The target is a SpoVG family protein from Ignavibacteriota.

Target sequence: MTIERMFPINNENSKVKAFFDIKTQEGIIIKGFKIIEGANGLFASVPSTKAKDDKYYDDVVFPTKEMKDKLNEMALEAYNKNHSEK

Starting minibinder: GPKKRPRAKAHKNYSSVAEIRRALEVYLEDLNPSEQRALRLMFEAYQREGDRAGAVRVVMNAERLVELNEAAQ

In silico complex, binder last:
Amino acid sequence: MTIERMFPINNENSKVKAFFDIKTQEGIIIKGFKIIEGANGLFASVPSTKAKDDKYYDDVVFPTKEMKDKLNEMALEAYNKNHSEK
Amino acid sequence: GPKKRPRAKAHKNYSSVAEIRRALEVYLEDLNPSEQRALRLMFEAYQREGDRAGAVRVVMNAERLVELNEAAQ
């Protein structure tokens, strides 16, 4: 699983810091991931859809803490690399 | 000058890429330049790939960003 593409929002006042796509080992591209500034730092948010009740429901589930931690690490590494490039 | 029209709700059933772009531009009016740039780059990338579903997601991302910004006020 790799970062296919990242679109950073380079503004310190924006809660969303980037949008990104992933590519699975099978070659499937999944779009709609975000990096969000939460109370405890930056984290990766999975694709979600606003339902008729105005709540957001996850379209993609990472079922274990280990998988979620790997997603966060991969996303933040790519995000930090984009910020350090000239 | 012309009055701002009410924002249409984002949806999944646009009839053309041009309609999707117009919907995006309405949300962009309420976003900062850095947010606008990121969303426009996303839209252009997905449009070049012929990814209509991706282009619609850009509109939904813009809607979410506006909502988050308004909730923070």
């Amino acid at each position: 699983m790799t970062i296919e593409r990242m679109f950073p929002i380079n503004n310190e006042n924006s809660k969303v810091k980037a949008f990104f796509d992933i590519k699975t080992q099978e070659g499937i591209i999944i779009k709609g991931f975000k990096i969000i500034e939460g109370a405890n730092g930056l984290f990766a948010s999975v694709p979600s859809t606003k339902a008729k009740d105005d709540k957001y429901y996850d379209d993609v589930v990472f079922p274990t803490k280990e998988m979620k931690d790997k997603l966060n690490e991969m996303a933040l590494e790519a995000y930090n690399k984009n910020h350090s490039e000239k | 000058g012309p009055k701002k029209r009410p924002r249409a709700k984002a949806h999944k059933n646009y009839s053309s890429v041009a309609e999707i772009r117009r919907a995006l531009e309405v949300y962009l009016e309420d976003l900062n330049p850095s947010e606008q740039r990121a969303l426009r780059l996303m839209f252009e990338a997905y449009q070049r790939e012929g990814d209509r579903a991706g282009a619609v997601r850009v509109v939904m991302n813009a809607e979410r960003l506006v909502e988050l910004n308004e909730a923070a006020q």

Every structure and outcome described here comes from computation rather than measurement.

Consider arginine in place of Ser34 and leucine in place of Glu49, which together are predicted to worsen binding greatly. Both sit in the binder's second helix, where Ser34 hydrogen-bonds to the backbone of target Asn10 and Glu49 forms salt bridges with target Arg5 and Lys31. The variant has no reliable bound structure. Lost charge pairing is a plausible cause, but the edits cannot be judged separately.

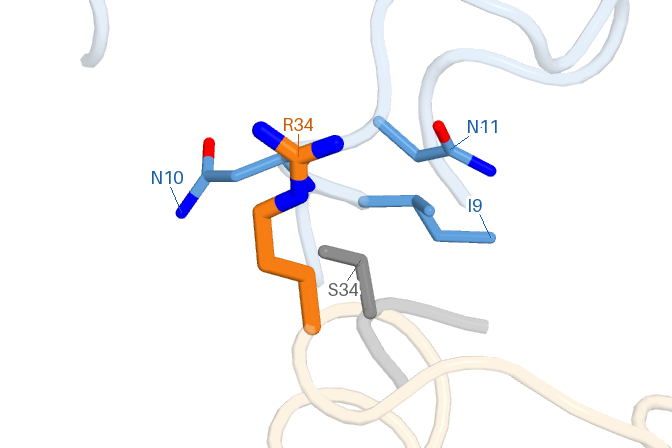
Arginine (orange) in place of Ser34 (gray), with target Ile9, Asn10 and Asn11 (blue). Only one of the repeated predictions is pictured each time, with dashes for its possible hydrogen bonds; a bond that most other predictions lack is treated as absent in the text.

Predicted affinity after putting glycine in place of Glu49 is sharply reduced. This edit alone is enough to leave the binder's placement uncertain. Glycine offers no carboxylate to target Arg5 and Lys31, and its flexibility may also loosen the helix.

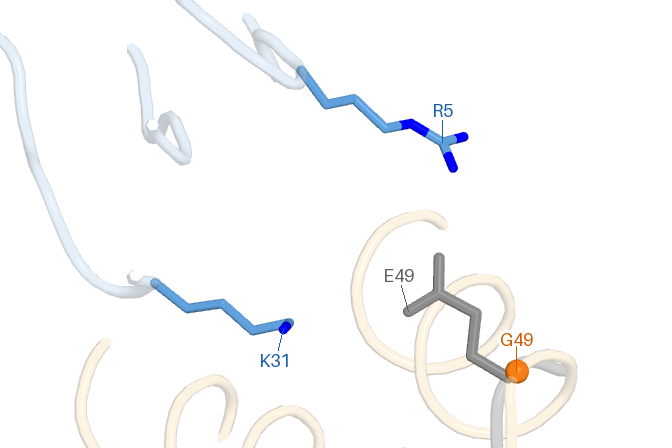
Glycine in place of Glu49, with target Arg5 and Lys31.

The predicted effect of valine in place of Asn61, judged against the parent sequence (the best design so far, here the starting one), is a reduction in binding. Either residue rests against target Phe19 from the binder's third helix. Farther away, binder Asn32 and Glu35 trade their hydrogen bonds with target Ser14 for others nearby. Valine's branched side chain may suit this helical site poorly, though the local contact does not explain the result.

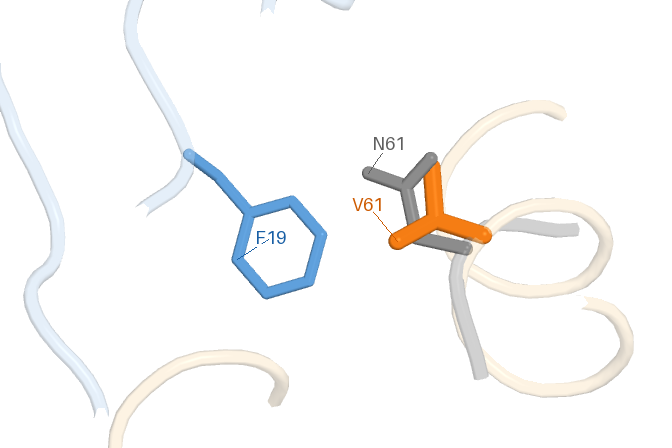
Valine in place of Asn61, with target Phe19.

The verdict on glutamine in place of Asp51 is much weaker predicted binding. Asp51 lies in the binder loop between the second and third helices and pairs with target Lys31. Glutamine is longer and neutral, and the variant finds no convincing docking arrangement, which suggests that polarity alone cannot replace the salt bridge.

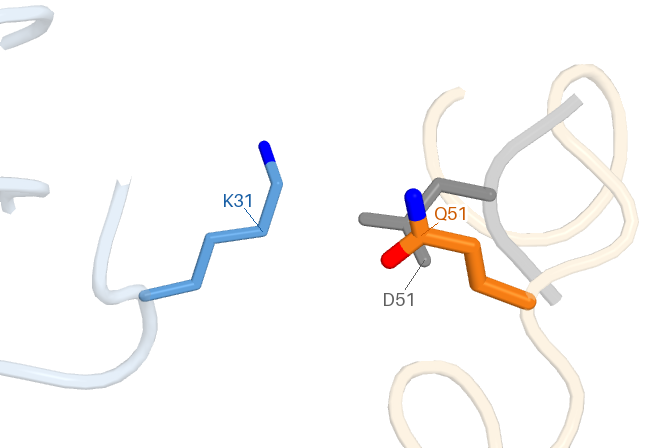
Glutamine in place of Asp51, with target Lys31.

With glutamine in place of Glu49, alanine in place of Glu63 and lysine in place of Arg64, the binder is expected to hold the target far less firmly. In the parent's third helix, Glu63 only grazes target Lys50, while Arg64 lies against target Tyr56. The new contacts cannot be modelled reliably. Neutralizing position 49 is again a suspect, though the other edits may contribute.

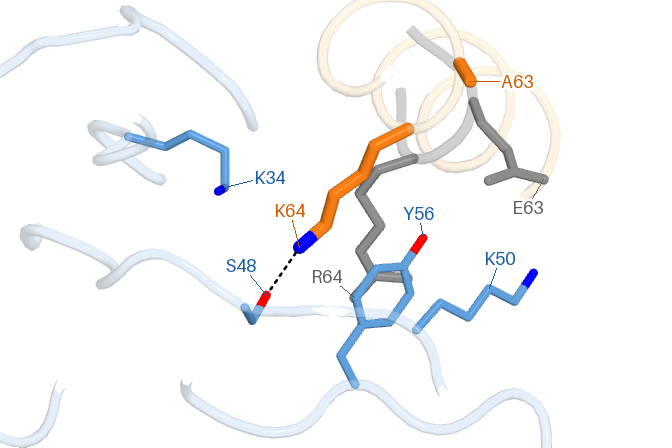
Lysine in place of Arg64 and alanine in place of Glu63, with target Lys34, Ser48, Lys50 and Tyr56.

Consider asparagine in place of Lys12 and tryptophan in place of Asp51, a pair expected to weaken binding severely. Binder loop position 12 gives up only a faint contact with target Thr49. Tryptophan still reaches target Lys31, but packing replaces the salt bridge, so covering this lysine seems a poor substitute for balancing its charge.

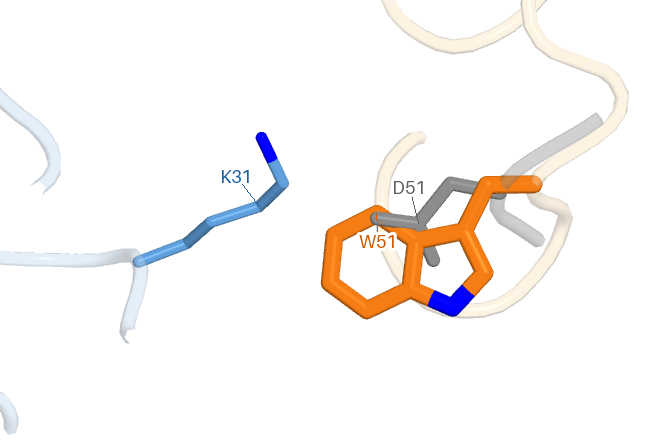
Tryptophan in place of Asp51, with target Lys31.

Computed affinity after putting aspartate in place of Glu35 is reduced. From the second helix, Glu35 lies against target Ile9 and Ser14 and hydrogen-bonds to the serine. Aspartate keeps the charge but is one carbon shorter, and bonds to target Asn11 instead. Other contacts lapse too, including that of binder Leu39 with target Phe19, so glutamate's reach may help seat the helix.

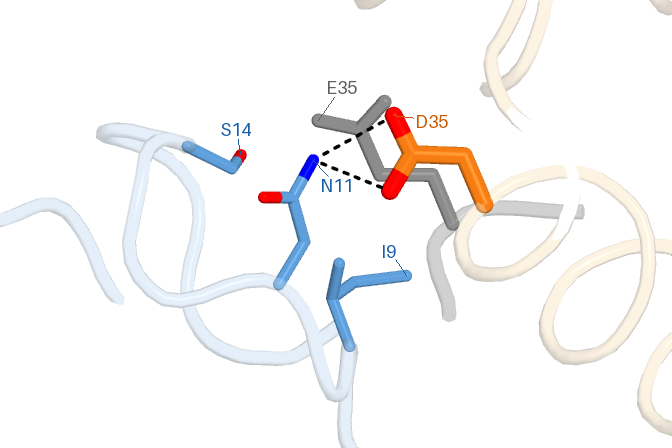
Aspartate in place of Glu35, with target Ile9, Asn11 and Ser14.

The effect of aspartate in place of Glu49 on modelled binding is roughly neutral, and the parent sequence stays as it is. The shorter acid keeps the salt bridge to target Arg5 and loses the one to target Lys31. Pairing with the arginine appears sufficient here, perhaps because binder Asp51 already serves the lysine.

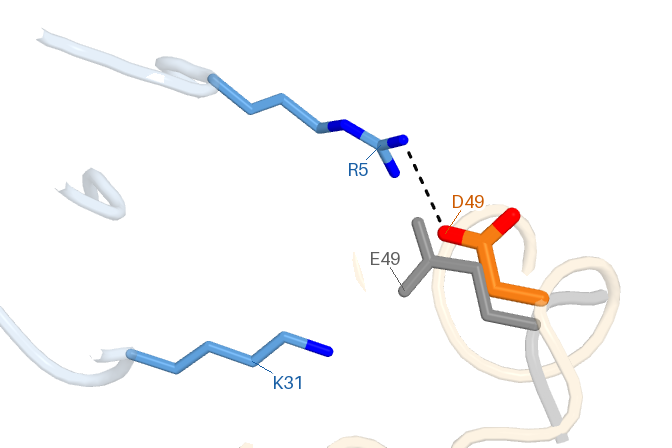
Aspartate in place of Glu49, with target Arg5 and Lys31.

The verdict on threonine in place of Asn32, lysine in place of Ala45 and tyrosine in place of Asn61 is a large loss of predicted binding. In the parent, loop residue Asn32 hydrogen-bonds to target Ser14, while Ala45 and Asn61 meet target Phe7 and Phe19, respectively. Larger side chains might crowd those rings, but without a trustworthy bound structure no single edit can be blamed.

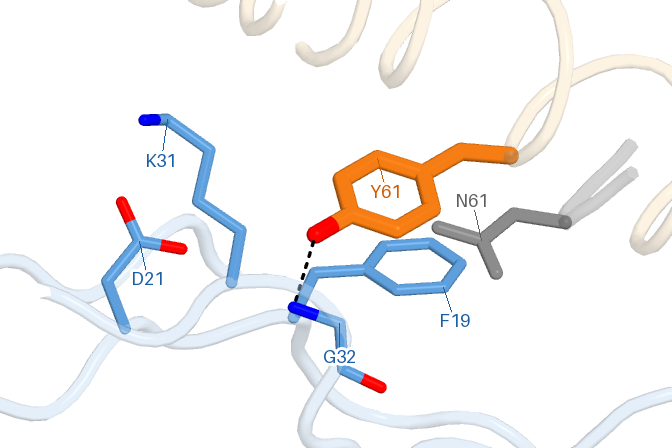
Tyrosine in place of Asn61, with target Phe19, Asp21, Lys31 and Gly32.

With tryptophan in place of Arg57, the binder is predicted to grip the target less firmly. This third-helix arginine lies along target Lys31 and Gly32 and forms a salt bridge with target Asp59. Tryptophan preserves the packing and extends it to target Pro47, but apparently cannot make up for the missing charge. Binder Asn32 and Glu35 also lose hold of target Ser14.

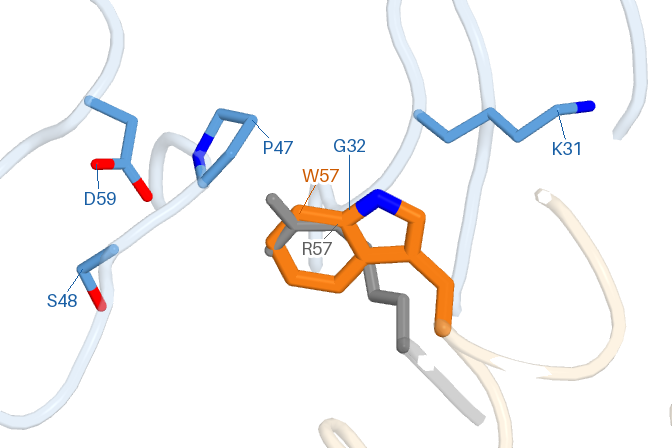
Tryptophan in place of Arg57, with target Lys31, Gly32, Pro47 and Asp59.

Consider alanine in place of Leu41, which is predicted to improve binding. Despite its size, alanine still touches target Phe7 from the second helix, and binder Arg57 gains a hydrogen bond to the backbone of target Ser48. Less bulk beside the ring may let the whole binder settle more favorably. This variant becomes the parent sequence.

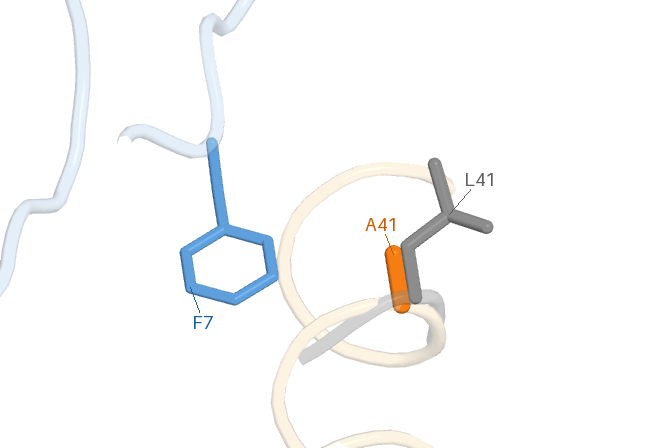
Alanine in place of Leu41, with target Phe7.

Expected affinity after putting alanine in place of Asp51 and lysine in place of Arg64 is greatly reduced. The original residues engage target Lys31 and Tyr56, respectively, and the variant cannot be placed on the target with any certainty. The result fits the earlier losses of the acid at position 51, although the lysine may carry its own cost.

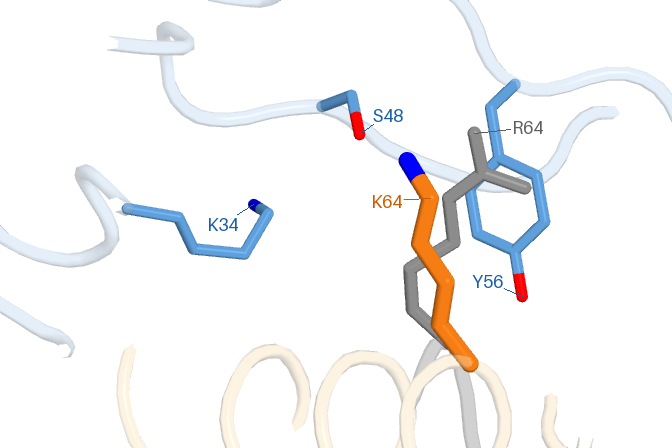
Lysine in place of Arg64, with target Lys34, Ser48 and Tyr56.

The effect of glutamate in place of Lys12 and isoleucine in place of Glu35 is a steep reduction in computed binding. Glu12 makes no lasting target contact. Ile35, whose side chain cannot hydrogen-bond, leaves target Ile9 and Ser14 for Asn11, and binder Leu39 parts from target Phe19. The resemblance to the aspartate variant suggests that position 35 needs both length and a polar tip.

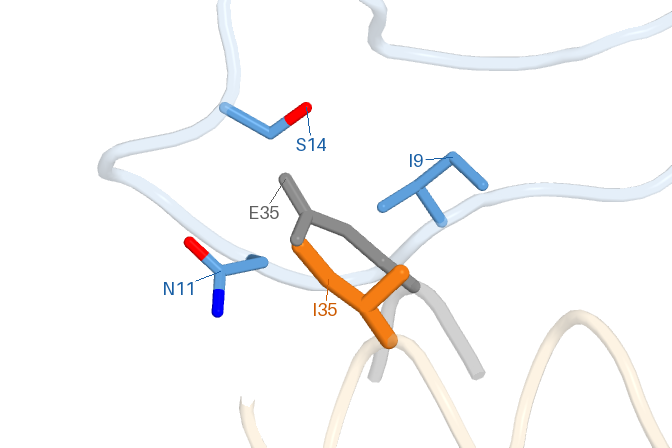
Isoleucine in place of Glu35, with target Ile9, Asn11 and Ser14.

The verdict on alanine in place of Gly54 and aspartate in place of Glu67 is improved predicted binding, and both third-helix edits join the parent sequence. Alanine adds a methyl group against target Lys31 and may steady the helix. Aspartate retains the salt bridge to target Lys50 and the hydrogen bond to target Tyr56. Nearby, binder Glu63 now rests on that lysine, and binder Arg64 bonds to target Ser48. Either edit could account for the gain.

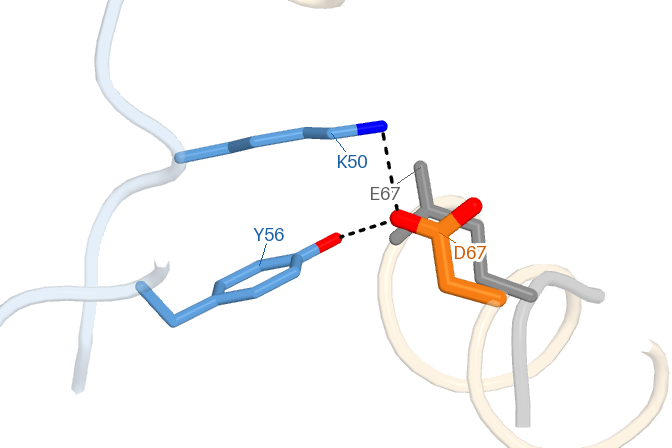
Aspartate in place of Glu67, with target Lys50 and Tyr56.

With arginine in place of Lys12, glutamine in place of Ser34 and alanine in place of Leu65, the binder is modelled as holding the target more firmly. Where lysine only brushes target Thr49, arginine hydrogen-bonds to it and pairs with target Asp59. Glutamine exchanges serine's bond to the backbone of target Asn10 for one to Asn11, and lies against both. Alanine largely withdraws from target Val16, while binder Leu68 and Asn69 gain contact with target Lys15. The three edits are carried forward together, their separate contributions unknown.

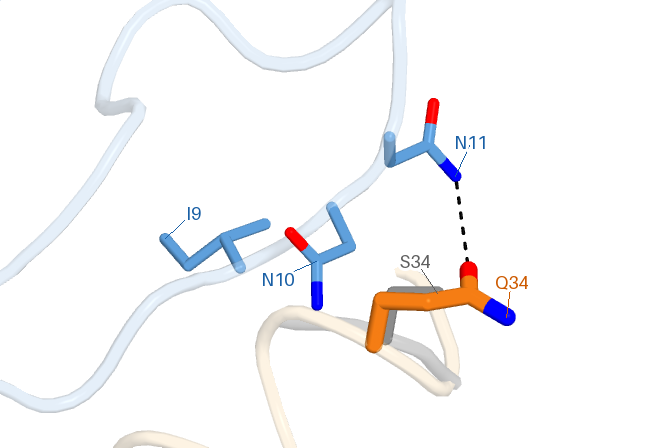
Glutamine in place of Ser34, with target Ile9, Asn10 and Asn11.

Consider tryptophan in place of Tyr46 and glutamate in place of Arg57, which together make predicted binding much worse. From the second helix, Tyr46 fits among target Arg5, Asp21 and Lys31 and hydrogen-bonds to the aspartate, whereas tryptophan keeps only the lysine contact. Glu57 loses arginine's bonds to target Ser48 and Asp59, and its charge may repel the latter. Both edits plausibly do harm.

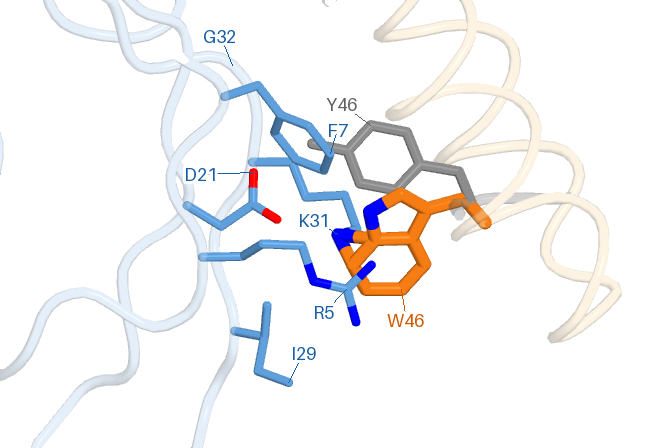
Tryptophan in place of Tyr46, with target Arg5, Phe7, Asp21 and Lys31.

Modelled affinity after putting tyrosine in place of Met60 is essentially unchanged, and the edit is not kept. This third-helix methionine only skims target Ser48 and Thr49. Tyrosine settles against the threonine, but binder Arg12 loses its bonds to target Thr49 and Asp59, so the gain and loss may cancel.

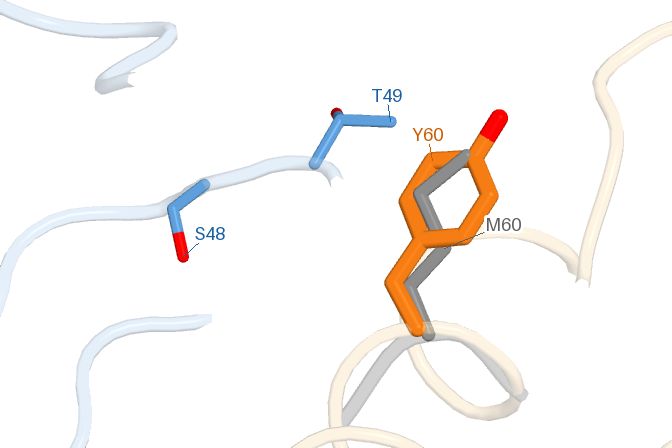
Tyrosine in place of Met60, with target Ser48 and Thr49.

The effect of tyrosine in place of Met42, alanine in place of Glu49 and asparagine in place of Asp67 is a large drop in predicted binding. Tyrosine keeps methionine's contacts with target Phe7 and Phe19 and adds a hydrogen bond to target Asp21, although binder Ala45 and Tyr46 lose packing. The other edits remove salt bridges to target Arg5, Lys31 and Lys50, which probably outweighs the new bond.

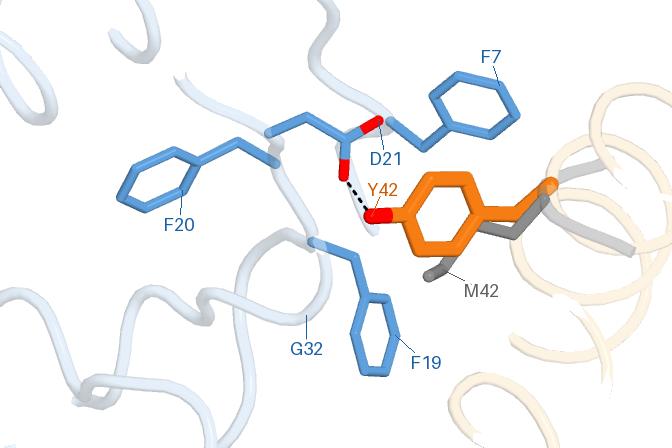
Tyrosine in place of Met42, with target Phe7, Phe19 and Asp21.

The verdict on lysine in place of Glu49, proline in place of Asp67 and serine in place of Leu68 is far weaker expected binding. No dependable complex emerges, so any explanation rests on chemistry. Lysine would face the like charges of target Arg5 and Lys31. Proline cannot pair with target Lys50 and may break the helix, while serine lacks the bulk that leucine lays against target Lys15 and Ile36.

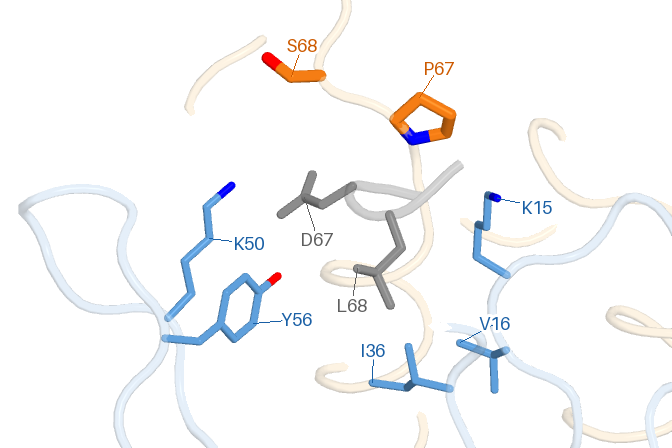
Proline in place of Asp67 and serine in place of Leu68, overlaid on the parent's pose, with target Lys15, Ile36, Lys50 and Tyr56.

The best design overall carries Arg12, Gln34, Ala41, Ala54, Ala65 and Asp67. It is predicted to bind far better than the starting sequence, with a confidently modelled interface.

Final sequence: GPKKRPRAKAHRNYSSVAEIRRALEVYLEDLNPQEQRALRAMFEAYQREGDRAAAVRVVMNAERAVDLNEAAQ

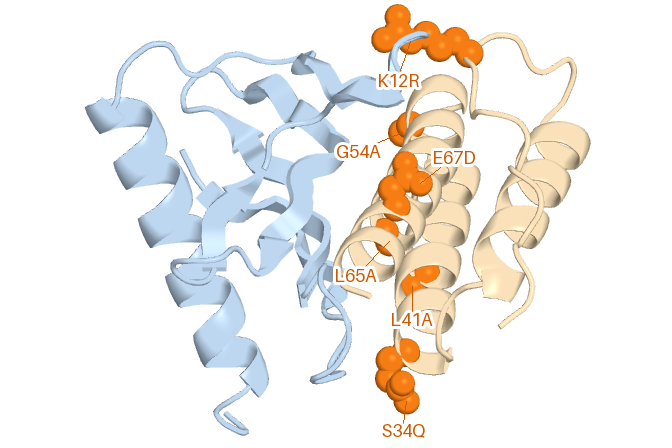
The final complex, with the target in pale blue, the binder in pale orange and the side chains that differ from the start as orange spheres.

The predictions favor, above all, acids at binder positions 49 and 51, facing target Arg5 and Lys31. Either glutamate or aspartate serves at 49. They also favor arginine at 57 toward target Asp59 and, on evidence from combined edits, arginine at 12 and an acid at 67 beside target Lys50 and Tyr56.

Over target Phe7 and Phe19, the preferred binder surface is largely nonpolar and modest in bulk, with alanines at 38, 41 and 45 alongside Leu39 and Met42, and asparagine rather than valine at 61. Around this patch, binder Gln34, Glu35 and Tyr46 supply hydrogen bonds to target Asn11, Ser14 and Asp21, respectively, while binder Ala54 and Leu68 add packing. The predictions argue against removing or reversing the paired charges, shortening Glu35, or trading a salt bridge for aromatic bulk.